The target was the SOS-response transcriptional repressor LexA from Plesiocystis pacifica, possibly a single domain of it.

Target sequence: MNAMDQLKQCRPLTARQARVLELIQVMTTERGYPPTRRELRDRLGLKSTTSVQEYLKALQAKGRIQLDAKVGRGIRIMGLLYLEK

Starting minibinder sequence: EKIVPNKKFMIEEGIKEFAREIFEEGGIELSEEDARWLLLERIFEEMDRHSAEAESEEERERVWKAYDEFIDDNFEEIAEKVWEEVEKLKKEQ

Co-folded model of the target and the binder:
């Protein structure tokens, strides 16, 4: 289903989604590897990983990360296209 | 002064409003998974609007936490009810 996928990619990040992406970037830079969902939950002060997973799905649908469920630290930031000058 | 989601509104009037808007965006072939995604996006957009009215970073963080907890506590129930309403709209076509 490509029309819906296209629509999702065109939507801008909300302010909260942008903050979550930034947190992923910071934690990855600090450690040299991406955080787990549990680590993100703890850093965000949340009780469960439910909203964390929904944030990750939103970021993936908007093309900002890629999720690999087979890897425990499977969050990959998609930052290559920001290299403009 | 707290800006928090109103669970009663989300059950009675908001469910039908969200369903109508989501159906209009997704059309007759809208899947349950995509409807769920669009619903969550509208909740995130509401969170963004309310957080933008915050007068301090502390207030903004309280808004974000309230919406995160609302999602954790209520999203599955709301998503189920919204999908039921979308299915009714599909059958009316």
């Amino acid at each position: 289903m490509n029309a819906m996928d296209q629509l999702k990619q065109c939507r801008p990040l909300t302010a909260r989604q942008a903050r979550v992406l930034e947190l992923i970037q910071v934690m990855t830079t600090e450690r040299g590897y991406p955080p787990t969902r549990r680590e993100l939950r703890d850093r965000l002060g949340l009780k469960s990983t439910t909203s964390v997973q929904e944030y990750l799905k939103a970021l993936q649908a908007k093309g900002r990360i890629q999720l690999d469920a087979k890897v425990g630290r499977g969050i990959r930031i998609m930052g290559l296209l920001y290299l403009e000058k | 002064e707290k800006i928090v989601p109103n669970k009663k509104f989300m059950i009675e009037e908001g469910i039908k409003e969200f369903a109508r808007e989501i159906f209009e965006e997704g059309g007759i072939e809208l899947s349950e998974e995509d409807a769920r995604w669009l619903l969550l996006e509208r909740i995130f957009e509401e969170m963004d609007r309310h957080s933008a009215e915050a007068e301090s970073e502390e207030e903004r963080e309280r808004v974000w936490k309230a919406y995160d907890e609302f999602i954790d506590d209520n999203f599955e129930e709301i998503a189920e009810k919204v999908w039921e309403e979308v299915e009714k709209l599909k059958k009316e076509q």

All structures and binding outcomes described here were computed, and none was measured.

Binder E25→Y + W37→Y: predicted binding deteriorated versus the starting design. The mutations put tyrosines in place of an acid in helix 1 and a larger aromatic ring in helix 2. Neither design could be placed reliably on the target, so contacts offered no explanation.

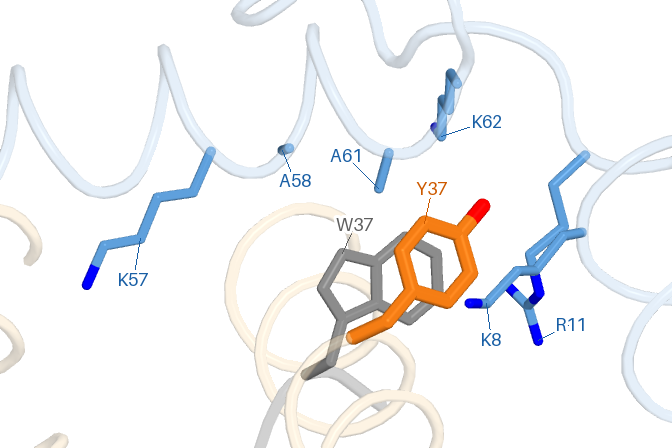
Binder W37→Y, with the old side chain in gray, the new one in orange, and target K8, R11, K57, A58, A61 and K62 in blue. Each close-up shows one of several predicted models, with close polar atoms joined by dashes; the text follows the consensus of the predictions, so the two can differ.

Taken alone, the E41→Y variant was predicted to bind less tightly than the starting design. Helix 2 traded a negative charge for a bulky neutral ring. The binding geometry remained uncertain, and the loss could not be traced to a particular contact.

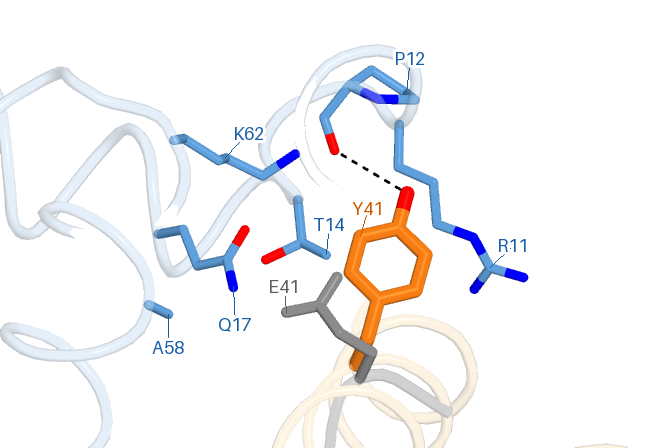
Binder E41→Y with target R11, P12, T14, Q17, A58 and K62.

For the D68→P variant, the modelled interface bound worse than that of the starting design. Proline removed a charge from helix 3 and, lacking a backbone NH, may also have distorted it. Without a trustworthy pose, these possibilities could not be separated.

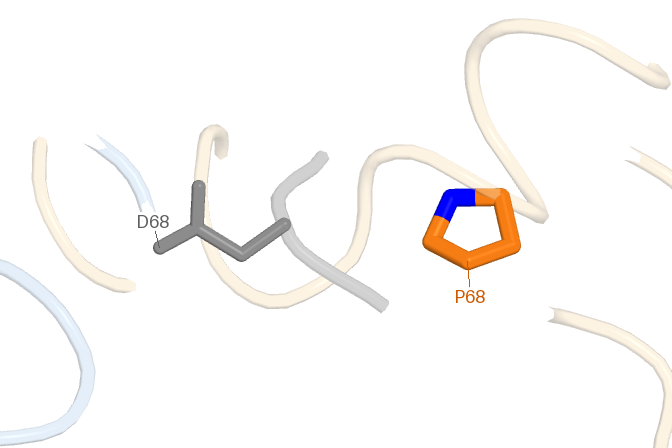
Binder D68→P, with the old binder laid onto the new pose and no target residue near enough to draw.

With W64→E in the binder, predicted binding stayed put relative to the starting design. This variant did settle into a defined pose, in which E64 on helix 3 lay against target R16 and formed salt bridges with target R16 and R19. An acid suited those arginines chemically, but it brought no net gain and was not kept.

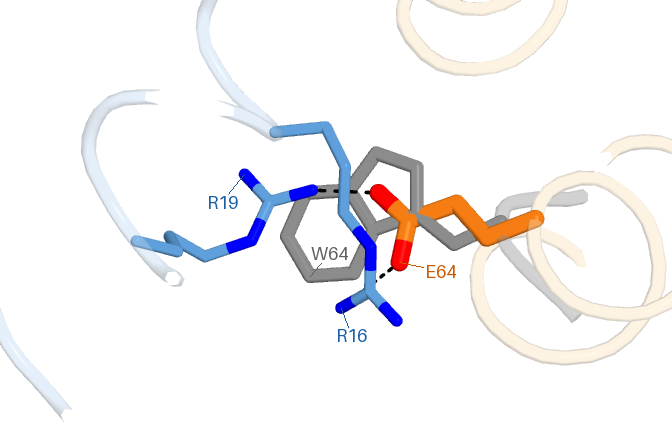
Binder W64→E with target R16 and R19.

The next change was E57→Q, and the computed hold on the target was neither tighter nor looser. The neutral amide that replaced this helix 3 acid made no persistent contact with the target. The starting sequence remained the best design so far.

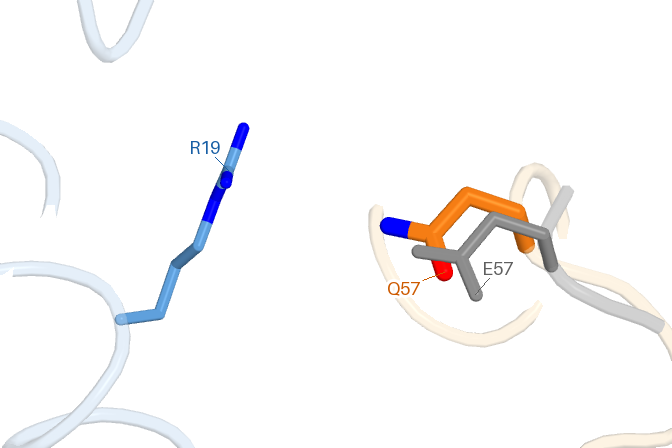
Binder E57→Q with target R19.

D48→N + W64→R: predicted binding fell below that of the starting design. Neutralizing an acid in helix 2 and adding an arginine to helix 3 both made the binder less negative. No dependable pose emerged, and neither mutation could be singled out as the cause.

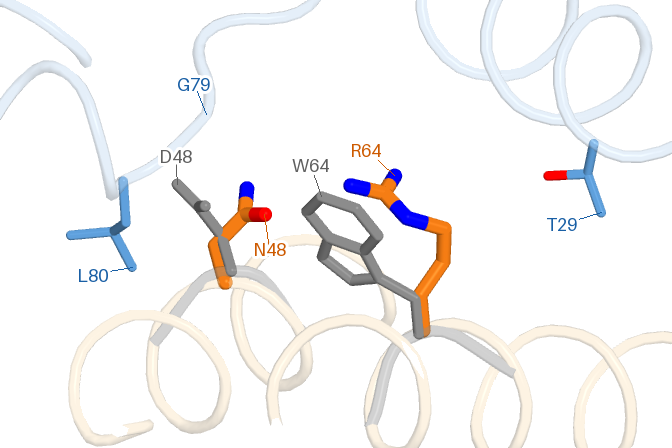
Binder D48→N + W64→R, with the old binder laid onto the new pose, beside target T29, G79 and L80.

On its own, M47→Q was predicted to bind the target more tightly than the starting design. The complex now had a defined pose, with Q47 on binder helix 2 resting against target R16 and hydrogen bonding to target Y55. Glutamine has about the reach of methionine but ends in a polar amide, which probably suited this charged and polar patch better. The mutation was carried forward.

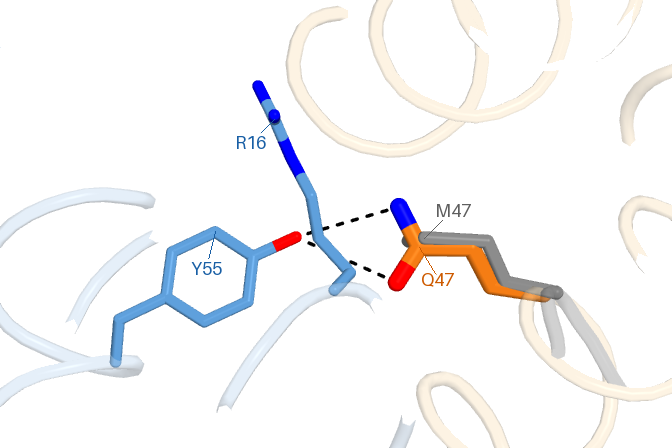
Binder M47→Q with target R16 and Y55.

For the W37→Y + F44→M variant, the modelled interface bound worse than that of the best design so far. On helix 2, binder W37 had touched target K8, R11, A61 and K62, and the smaller tyrosine no longer reached K62. Binder F44 had lain against target Q17, E54 and Y55, and methionine lost E54. Elsewhere, binder D34 came near the like-charged target D5, and binder W64 left target A15. Poorer packing was a plausible cause, though the pair did not reveal each mutation's share.

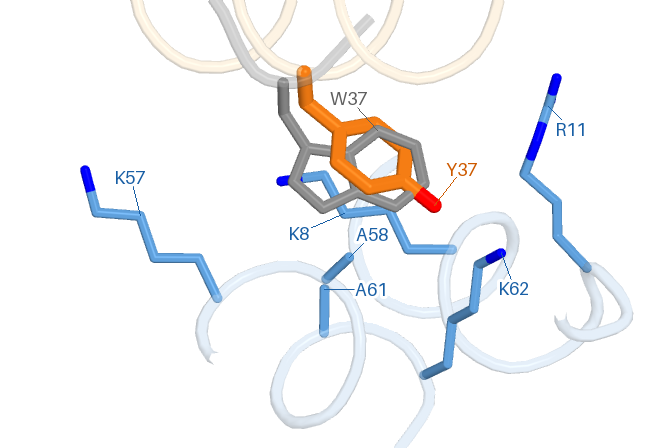
Binder W37→Y with target K8, R11, K57, A58, A61 and K62.

When F44→M was made by itself, predicted binding went down. Methionine again kept target Q17 and Y55 but gave up target E54, suggesting that a flat, rigid ring covered this surface better than a flexible chain. This mutation was thus enough to cause a loss, which left the separate effect of W37→Y unresolved.

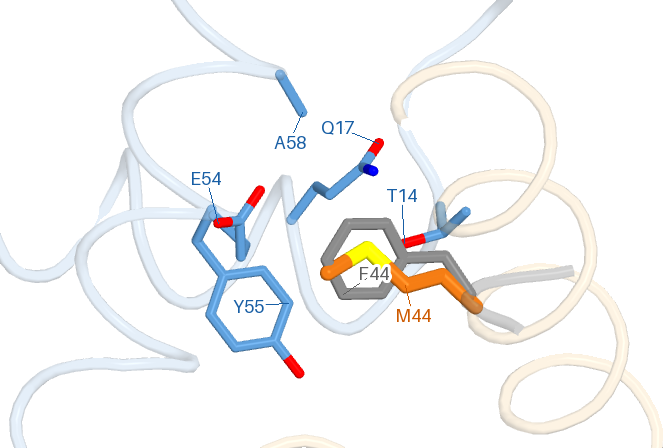
Binder F44→M with target T14, Q17, E54, Y55 and A58.

The change D34→E + D68→S left the computed hold on the target far looser. Binder D34 had touched target M4 and formed a salt bridge with target K8. Binder D68 had paired with target R16, lain against target L46 and Y55, and hydrogen bonded to that tyrosine. The variant could no longer be placed reliably. Serine could not supply a salt bridge, and the longer acid at 34 may have fitted poorly, but neither effect was isolated.

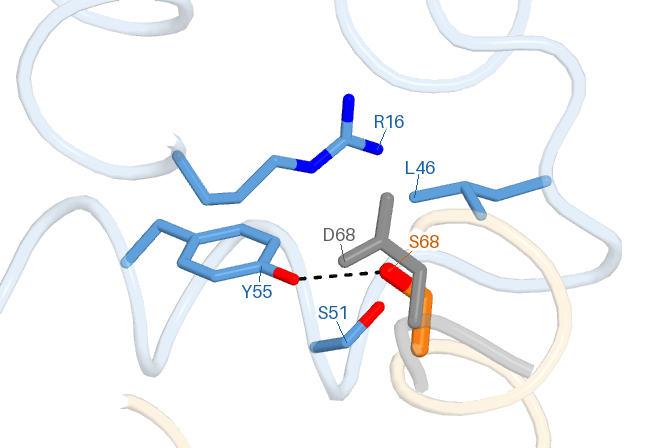
Binder D68→S with target R16, L46, S51 and Y55.

E41→S + F44→R: predicted binding deteriorated sharply versus the best design so far. Binder E41 had made salt bridges with target R11 and K62 and a hydrogen bond to target Q17, one helical turn from the F44 ring. With both replaced, the pose became uncertain. Removing an acid and adding a positive charge near basic target residues probably spoiled the charge match, on top of the lost aromatic packing.

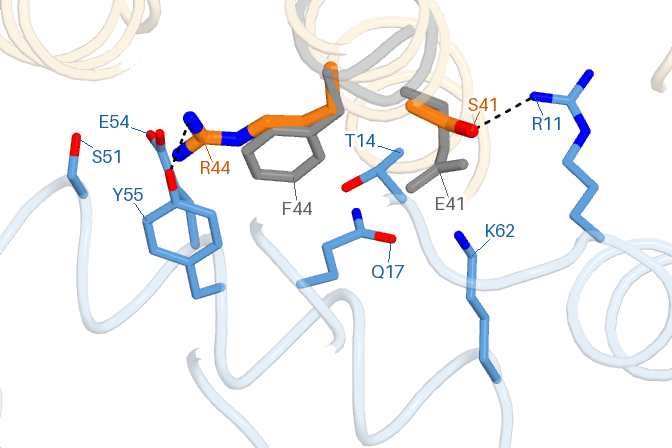
Binder E41→S + F44→R with target R11, T14, Q17, S51, E54, Y55 and K62.

The L40→N + D72→E variant was expected to bind less tightly than the best design so far. Binder position 40 exchanged packing against target E54 for a hydrogen bond to it. Binder D72 had touched target S48 and hydrogen bonded to the side chain and backbone of target S51, whereas the longer E72 bonded only to S48.

Binder R36 also lost its salt bridge to target E54, though it escaped the like charge of target K57. Binder R42 approached target R11, and binder W64 left target A15. Either mutation could have driven these shifts.

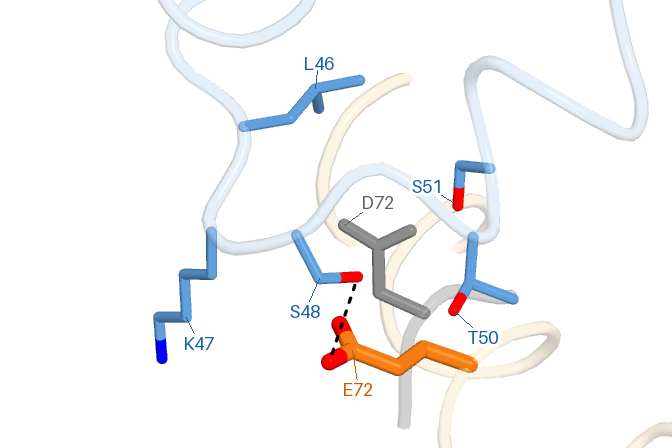
Binder D72→E with target L46, K47, S48, T50 and S51.

For the binder variant S51→G + F75→L, the modelled interface bound far better. Position 51 on helix 2 made no lasting target contact before or after, and L75 on helix 3 touched target E54 as the phenylalanine had. Binder E76 no longer sat close to target E54, which may have eased repulsion between the acids. The contacts did not fully explain so large a gain or show which mutation supplied it. Both were carried forward with M47→Q.

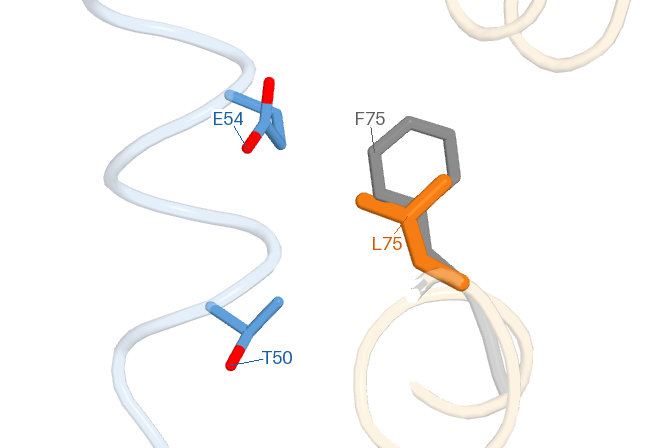
Binder F75→L with target T50 and E54.

With E41→Q in this binder, predicted binding went down steeply. Glutamine kept the hydrogen bond to target Q17 and lay against target R11, but the salt bridges to target R11 and K62 disappeared, and binder W37 lost its contact with K62. Since the two side chains are nearly the same shape, the result pointed to the negative charge as the important feature.

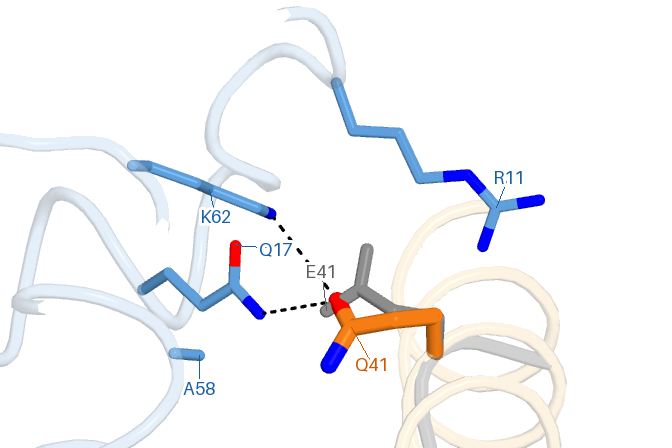
Binder E41→Q with target R11, Q17, A58 and K62.

The next change was I71→M, and the computed hold on the target was looser. Both side chains reached from helix 3 to target S51. Binder F44 gained a contact with target Q17, but binder E76 moved back near target E54 and binder W37 lost target K62. The branched isoleucine may have seated the helices more favorably than the flexible methionine did.

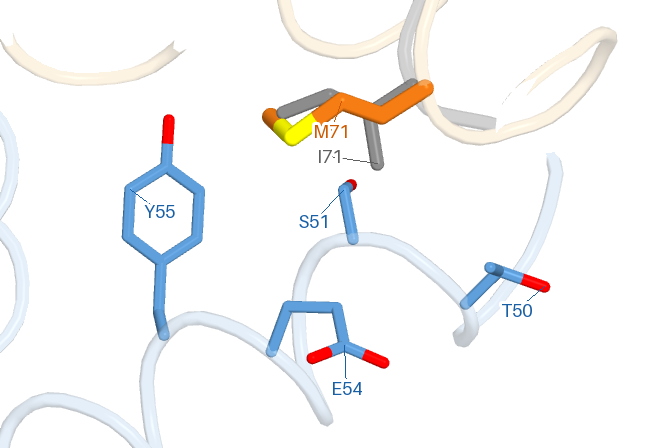
Binder I71→M with target T50, S51, E54 and Y55.

L40→S: predicted binding improved over the best design so far. Serine kept the contact that leucine had made with target E54 and added a hydrogen bond to it. Binder W37 gained packing against target K57 and A58 and a hydrogen bond to the K57 backbone, so the smaller residue may have let helix 2 settle closer. Asparagine at 40 had also bonded to E54, without these W37 gains, but its pairing with D72→E prevented a clean comparison. L40→S was carried forward.

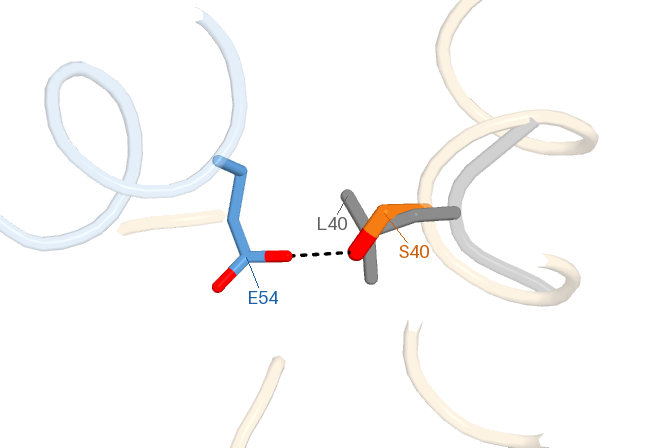
Binder L40→S with target E54.

Made alone on this newer background, W64→E was predicted to bind about as tightly as the best design so far. Tryptophan had covered target A15, R16 and R19. Glutamate packed against R16 only, but formed salt bridges with both arginines. Binder E61 also paired with target R16, while binder R60 came near the like-charged target R19. The added charge pairs seemed to offset the lost packing and new repulsion, and the mutation was not kept.

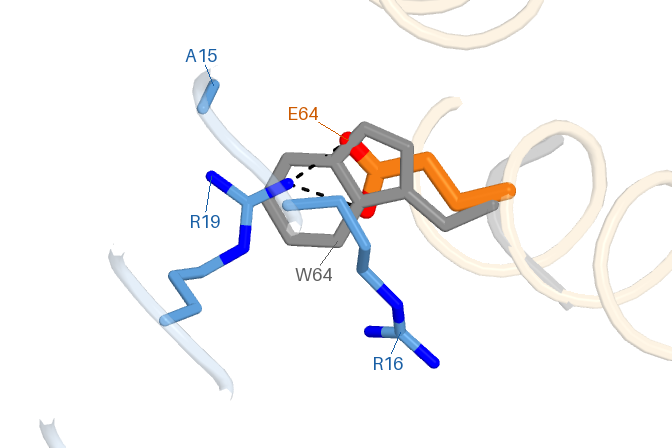
Binder W64→E with target A15, R16 and R19.

The best design overall carried L40→S + M47→Q + S51→G + F75→L. It had a confidently modelled interface and was predicted to bind far better than the starting design.

Final sequence: EKIVPNKKFMIEEGIKEFAREIFEEGGIELSEEDARWLLSERIFEEQDRHGAEAESEEERERVWKAYDEFIDDNLEEIAEKVWEEVEKLKKEQ

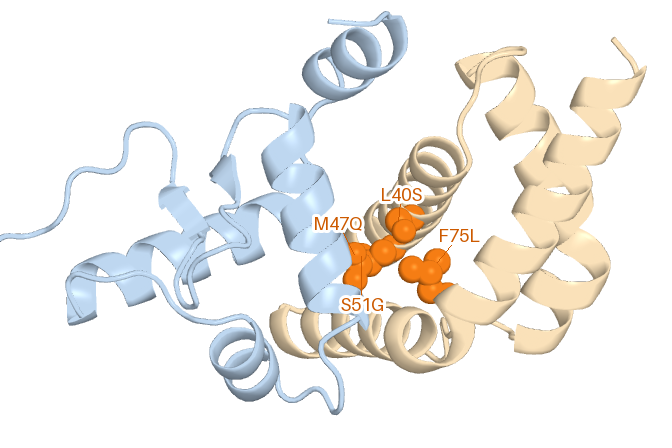
The final complex, with the target in pale blue, the binder in pale orange and the side chains that differ from the start as orange spheres.

The predictions favored a binder that met the target's basic residues with acids, mainly from helices 2 and 3. The clearest case was binder E41, paired with target R11 and K62. In the final model, binder E25 and E45 also paired with target R11, binder D34 with target K8, binder D68 with target R16, and binder E57 and E61 with target R19. Among these charges, binder F44 was preferred to methionine against target E54 and Y55, and binder W37 packed broadly, although it was never changed alone. Binder position 64 accepted either tryptophan or glutamate.

The predictions also favored polar binder residues where a hydrogen-bond partner was in reach, with glutamine at 47 for target Y55 and a small serine at 40 for target E54. Along target S48 to E54, the best design used a branched I71, a short acidic D72 and L75, whose benefit was seen only together with G51. The single changes to avoid were removing the charge at binder position 41, putting methionine at 44 or 71, and putting proline at 68. Lengthening the binder acids at 34 or 72 and crowding target E54 with another acid also accompanied weaker predicted binding, though neither was isolated as a cause.